# Mutating a minibinder against a Bacillota phosphoribosyltransferase domain

Target, a phosphoribosyltransferase domain-containing protein from unclassified Bacillota: MHIFIKKQNVGGHSLFKENRRGEPICLWCLRDLYHDATLFSLFDDRLKLCLDCQMKLTYKKIRFILDGVEVVSFFEYDKHISDLLILYKEHCDEALAPLFFDRVKKQINKEYREHTCIPLPSSSQKVAQRGFHHLHRMIDSLNLEVADVLIKTQDVKQAQLSKEARSHIDLVFEIKKDIDCSFKKVVLIDDVCTTGASLKAAAALISPYCKELCAITFAYHPLWKTKAA

Starting minibinder, 90 residues: PTQFEVDLRILRDMIIILKPYVNEVAPLIERIERTIDEAERSGSDEDLAILAVQTQQLADLVEVVGFEIEDIVEFAELAKRRRAEERRRQ

The binder met the target with two helices. Helix 1 lay against the target's loop around Ala37 and Leu39, its helical Leu51 and Gln54, and Tyr59. Helix 2 faced a basic patch formed by the target's Lys61, Arg63, Arg103 and Lys106.

All structures and binding effects here were inferred by computation, not observed. Each design was compared with the parent sequence, the best one up to that point.

## 1. R9I+M14E

Against the parent sequence, the R9I+M14E variant lost heavily on predicted affinity. In helix 1, the binder's Arg9 had only grazed the target's Asp36 and Ala37, and Met14 had no stable partner. The variant could not be placed reliably, and such sparse contacts did not explain the loss. The parent was kept.

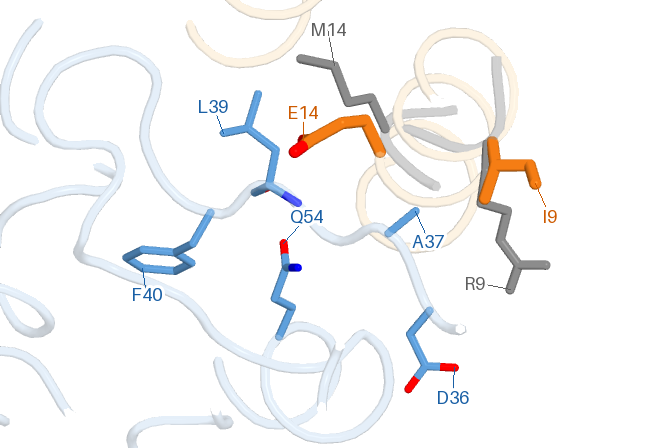
R9I+M14E overlaid on the parent's pose near target Asp36, Ala37, Leu39, Phe40 and Gln54, with old side chains gray, new ones orange and target residues blue. These views use one predicted model apiece and draw its polar contacts as dashes; the text goes by what most predictions agree on, which may be fewer bonds.

## 2. E63A

Under E63A, predicted affinity for the target went down. The binder's Glu63, in helix 2, had sat at the fringe of the target's Lys61 and Lys110; the alanine variant had no dependable binding mode and was dropped. A carboxylate may help near lysines even without close contact.

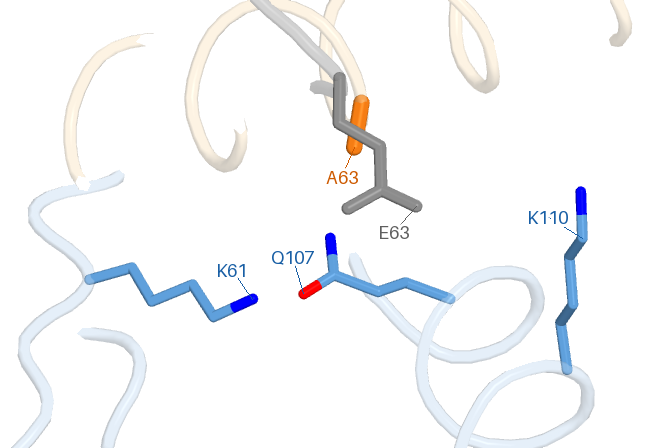
E63A with target Lys61, Gln107 and Lys110.

## 3. M14E+V64F

Once M14E+V64F was introduced, the modelled interaction strengthened greatly. The binder's Val64 had rested on the target's Tyr59, while Phe64 reached Arg103 as well, and an aromatic ring suits both neighbours. Glu14, replacing an unengaged methionine, brushed the target's Gln54. The binder also shifted, bringing its Ile17 against the target's Met55. Neither mutation could be credited alone, and both entered the parent sequence.

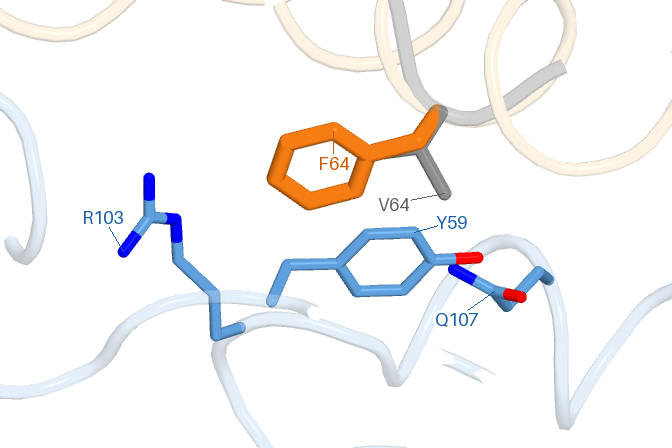
V64F with target Tyr59, Arg103 and Gln107.

## 4. P1M+R9I

With P1M+R9I, the complex seemed more tightly bound in the prediction. At the binder's N-terminus, Met1 touched the target's His35 more lightly than proline had. Ile9 skimmed the target's His35 and Ala37, where arginine had made no lasting contact. These small changes did not account for the gain, but both mutations were carried forward. The parent now held R9I and M14E, the pair that had fared badly in design 1, so their effect apparently depended on the surrounding sequence.

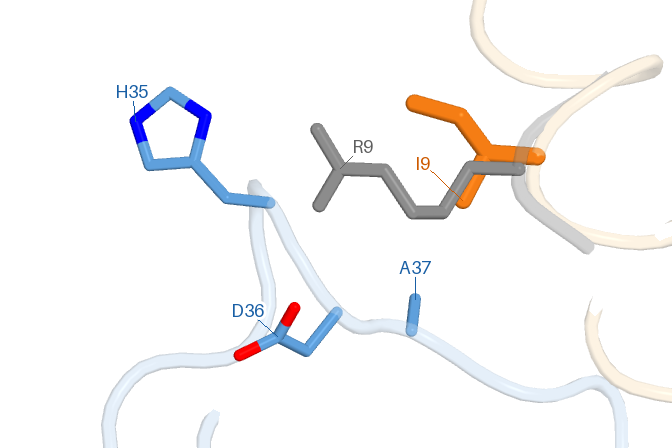
R9I with target His35, Asp36 and Ala37.

## 5. I10V+I72W

Carrying I10V+I72W, the binder was expected to attach less firmly. Its Ile10 had leaned on the target's Leu39, whereas the shorter valine met Phe40. In helix 2, Trp72 lost the faint contact isoleucine had made with the target's Leu42. Either change could have loosened the hydrophobic fit, and neither was kept.

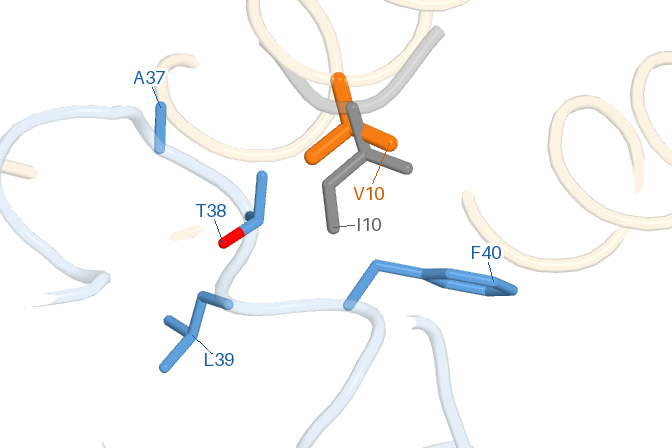
I10V with target Ala37, Thr38, Leu39 and Phe40.

## 6. I9T+Q56D

The I9T+Q56D variant lost to the parent sequence on computed affinity. The binder's Thr9 settled against the target's Tyr34 instead of skimming His35 and Ala37. In helix 2, Gln56 had lain along the target's Arg63, but aspartate found no steady partner. A new salt bridge from the binder's Arg82 to the target's Asp44 evidently did not compensate, and the parent stood.

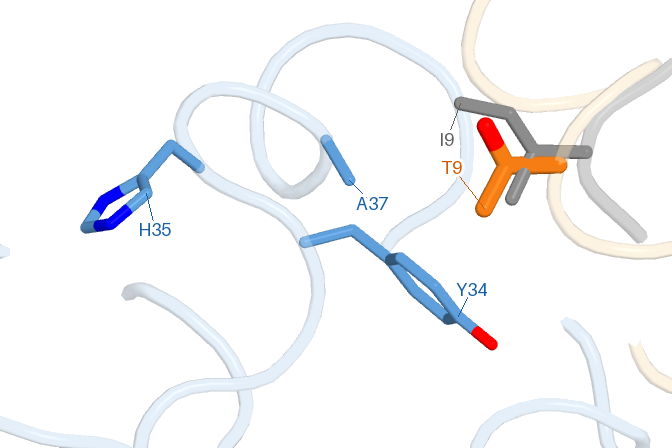
I9T with target Tyr34, His35 and Ala37.

## 7. E63W+E68Y

Under E63W+E68Y, predicted affinity fell sharply. The binder's Glu63 had bordered the target's Lys61 and Gln107, and Glu68 had formed a salt bridge with the target's Arg103. With aromatics replacing both acids, no trustworthy placement emerged. Lost charge or added bulk could have been responsible, at either position. Both mutations were discarded.

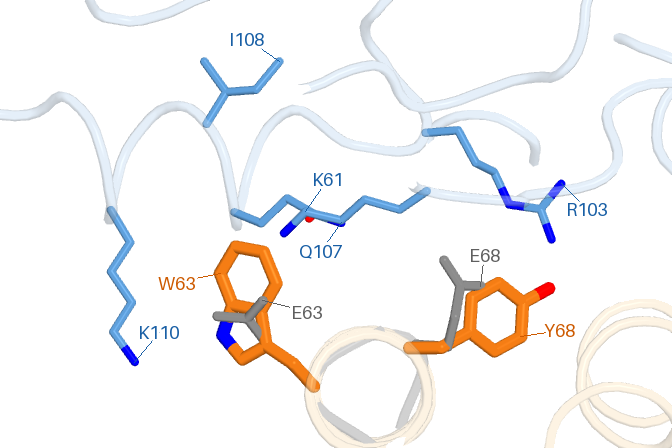
E63W+E68Y overlaid on the parent's pose near target Lys61, Arg103, Gln107, Ile108 and Lys110.

## 8. E63K+I72V

Once E63K+I72V was introduced, the modelled interaction weakened severely. The binder's Glu63, near the target's Lys61, had its charge reversed, and Ile72, at the edge of the target's Leu42, was shortened. The variant had no reliable pose and was set aside. The two effects could not be separated, but every design lacking Glu63 had now lost ground, consistent with a preference for acid there.

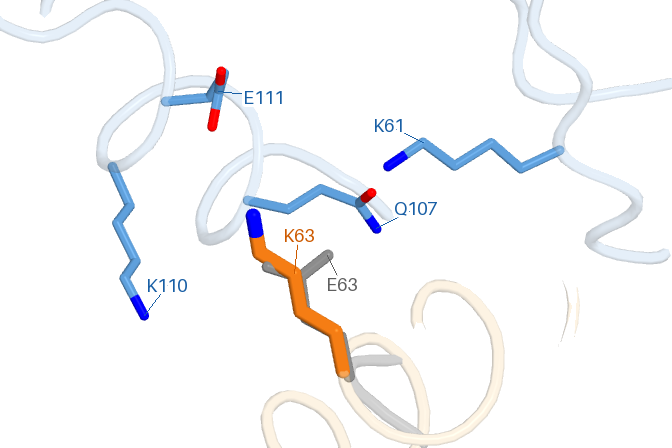
E63K overlaid on the parent's pose near target Lys61, Gln107, Lys110 and Glu111.

## 9. I17F+F64V

With I17F+F64V, the predicted complex seemed far more loosely bound. The binder's Ile17 had nestled among the target's Leu51, Gln54 and Met55, and Phe64 had spanned the target's Tyr59 and Arg103. The variant's position was too uncertain to read contacts from. A ring may have crowded the first site, or valine underfilled the second. The parent was retained.

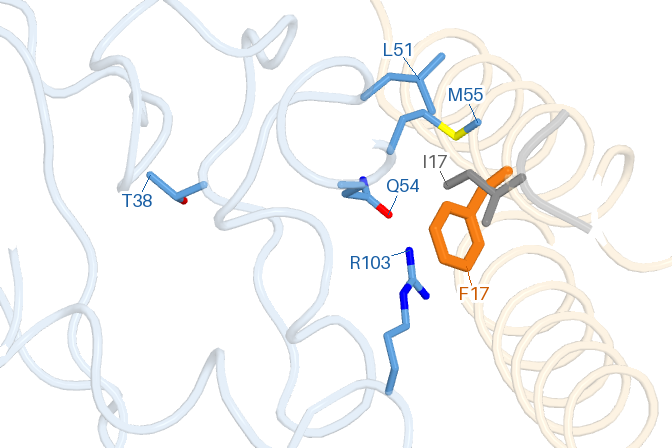
I17F with target Thr38, Leu51, Gln54, Met55 and Arg103.

## 10. Q56D

Carrying Q56D alone, the binder was predicted to attach less firmly. As in design 6, position 56 lost the target's Arg63, so this mutation may have sufficed for that earlier loss too. Aspartate has the complementary charge but was probably too short to lie along the arginine. The binder's Val6 gained contact with the target's Tyr34, but the variant was not kept.

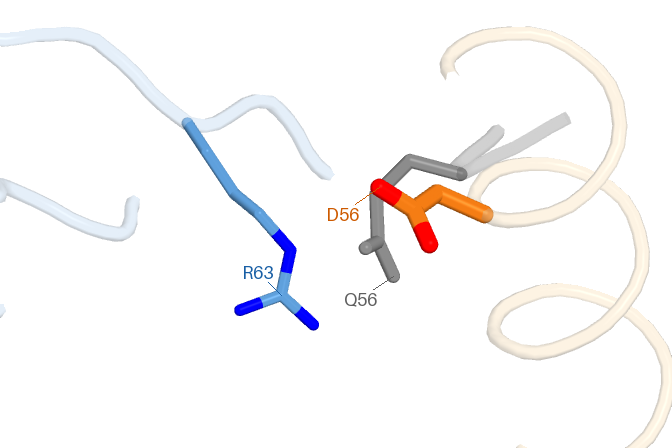
Q56D with target Arg63.

## 11. I16K+E68L

Against the parent sequence, the I16K+E68L variant roughly tied on predicted affinity. The binder's Lys16 lay against the target's Leu51 as isoleucine had, presumably through its methylene chain. Leu68 traded the salt bridge with the target's Arg103 for nonpolar contact with it. Both positions looked tolerant, unless their effects cancelled, and the parent stayed unchanged.

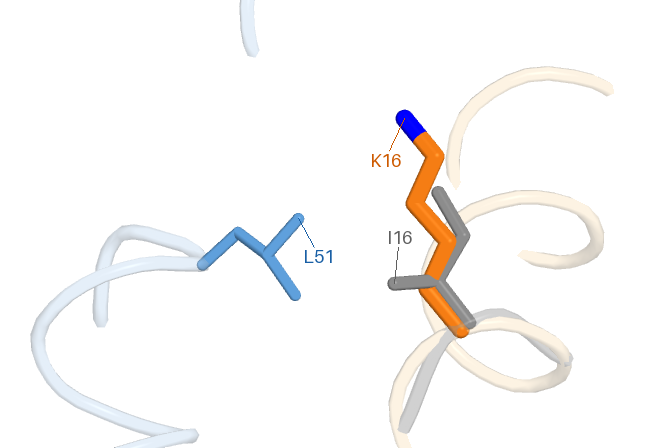
I16K with target Leu51.

## 12. V53F+F67W

Under V53F+F67W, computed affinity went down. In helix 2, the binder's Phe53 pressed on the target's Ala228 and Ala229, which valine had only grazed, and Trp67 added the target's Lys110 to phenylalanine's contacts with Lys106 and Gln107. The binder's Val6 also met the target's Tyr34. However, the binder's Glu70 lost its salt bridge to the target's Lys106, which may have outweighed the extra packing. Neither mutation was kept.

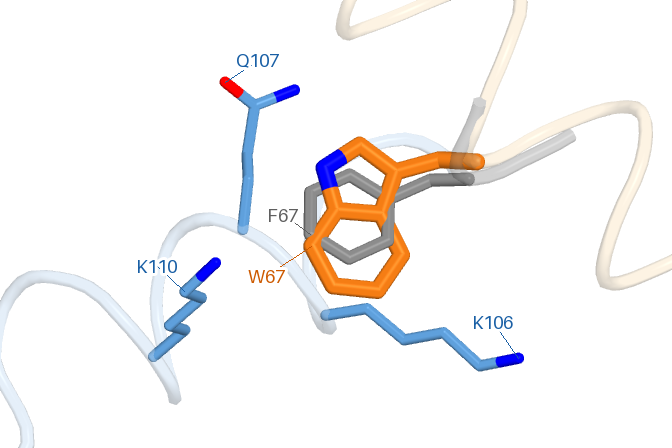
F67W with target Lys106, Gln107 and Lys110.

## 13. Q56R+E74Y

Once Q56R+E74Y was introduced, the predicted interaction weakened. The binder's Arg56 still touched the target's Arg63, but brought like charges together. Glu74 had contacted the target's Phe43 and paired with Lys106; tyrosine instead hydrogen-bonded to the target's Asp44 and lay against Arg46. The binder shifted, its Val6 and Ile10 meeting the target's Tyr34 and its Asp71 pairing with Arg46. Repulsion and the lost lysine bridge were both plausible costs, and the parent remained.

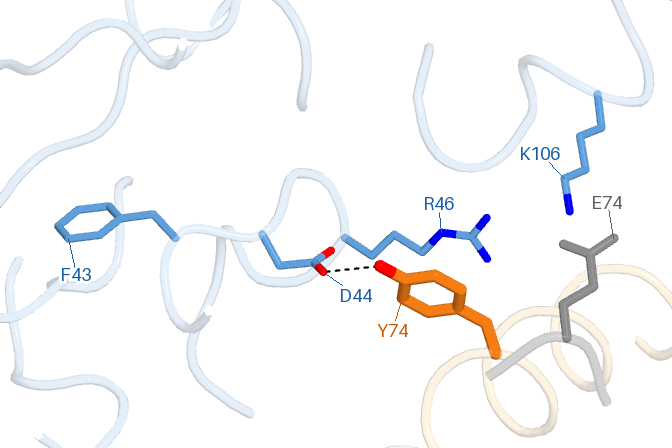
E74Y with target Phe43, Asp44, Arg46 and Lys106.

## 14. D13N

With D13N, the modelled complex seemed more tightly bound. In helix 1, the binder's Asp13 had hydrogen-bonded to the target's Thr38. Asparagine bonded instead to the backbone of the target's His35 and Ala37, while staying against Leu51. Its amide can donate hydrogen bonds, which a carboxylate cannot, and probably suited this loop better. The binder's Ile9 and Ile10 also closed on the target's His35 and Thr38, and Glu14 bonded to the backbone of the target's Leu39. D13N joined the parent sequence.

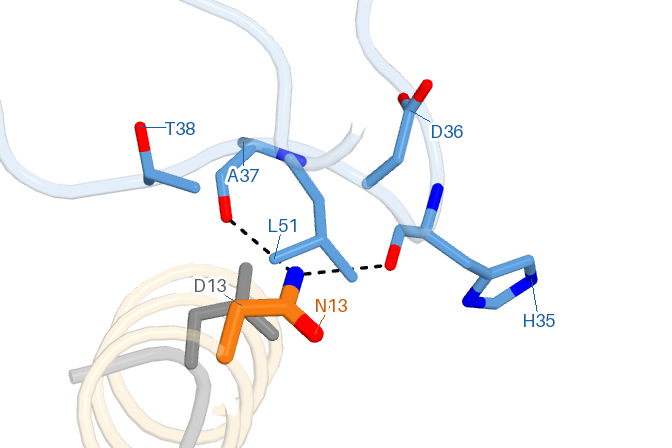
D13N with target His35, Asp36, Ala37, Thr38 and Leu51.

## 15. E68K

Carrying E68K, the binder was expected to attach with about equal firmness. Its Glu68 had paired with the target's Arg103, whereas lysine made no stable contact, and the bridge from the binder's Glu74 to the target's Lys106 also lapsed. Since even charge reversal was tolerated, the bridge at position 68 probably contributed little. The parent was unchanged.

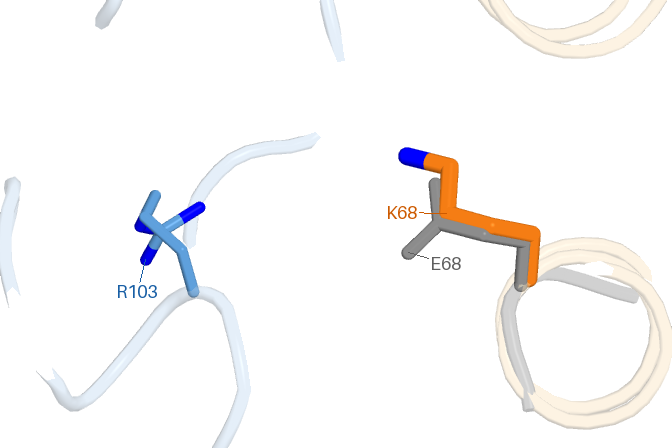
E68K with target Arg103.

## 16. P20F+E68L

The P20F+E68L variant beat the parent sequence on predicted affinity. In helix 1, the binder's Pro20 had scarcely reached the target's Met55, while phenylalanine covered Met55 and Thr58, both reasonable partners for a ring. Leu68 only brushed the target's Arg103, whose salt bridge passed from the binder's Glu68 to Glu14. The binder's Met1 and Val53 gained contact with the target's His35 and Ala229. Its Asn13, Ile17 and Glu63 lost links to the target's His35 backbone, Thr38 and Lys110, respectively. Neither mutation was isolated, and both were kept.

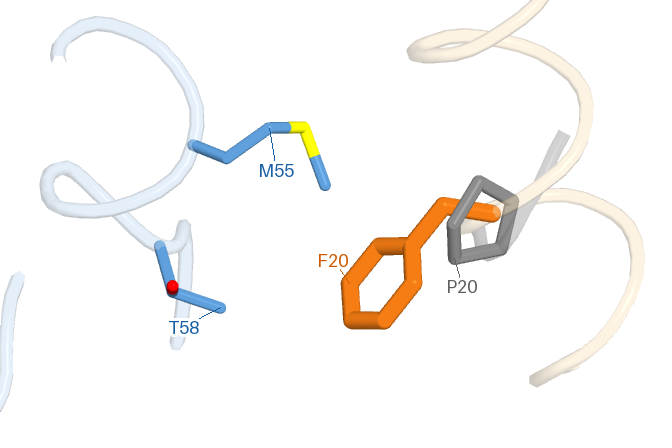
P20F with target Met55 and Thr58.

## What this target wants

The best design combined P1M+R9I+D13N+M14E+P20F+V64F+E68L. It was predicted to bind far better than the start, with a confidently modelled interface.

Its sequence: MTQFEVDLIILRNEIIILKFYVNEVAPLIERIERTIDEAERSGSDEDLAILAVQTQQLADLVEFVGFLIEDIVEFAELAKRRRAEERRRQ

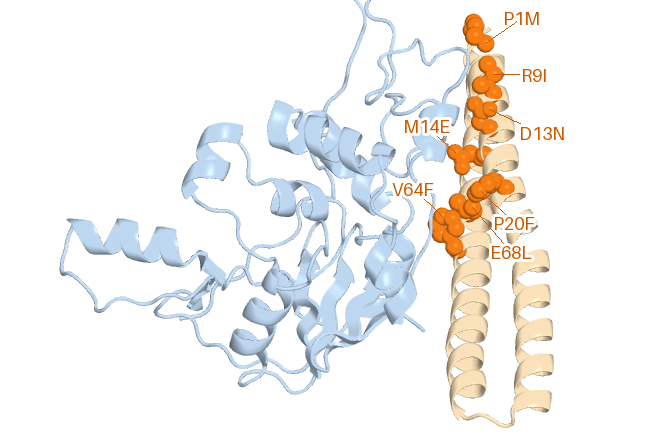
The whole final complex, with the target pale blue, the binder pale orange and side chains that differ from the start as orange spheres.

On binder helix 1, the predictions favored nonpolar side chains interspersed with hydrogen-bonding ones. Ile9 and Ile10 covered the target's loop from His35 to Leu39, where the binder's Asn13, the only gain traced to a single mutation, bonded to Asp36 and the Ala37 backbone. The binder's Glu14 linked the target's Leu39 backbone and Arg103. Ile17 and Phe20 of the binder covered the target's surface from Leu51 to Thr58, and Tyr21, never varied, held the backbone of the target's Tyr59.

On helix 2, the predictions favored aromatics flanked by acids. The binder's Phe64 sat against the target's Tyr59 and Arg103, and Phe67 against Lys106 and Gln107. The binder's Asp60 paired with the target's Lys61 and Arg63, with Glu63 apparently helping nearby, while its Glu70, Asp71 and Glu74 surrounded the target's Lys106. Neutral glutamine was preferred at binder position 56, whereas 68, and perhaps 16, allowed some latitude.

The predictions argued against removing the acid at binder position 63 or putting aspartate at 56. Arginine at 56 and larger aromatics at 17, 53, 67, 72 or 74 also appeared in designs predicted to bind less well, though always with a second mutation, so those warnings are less certain.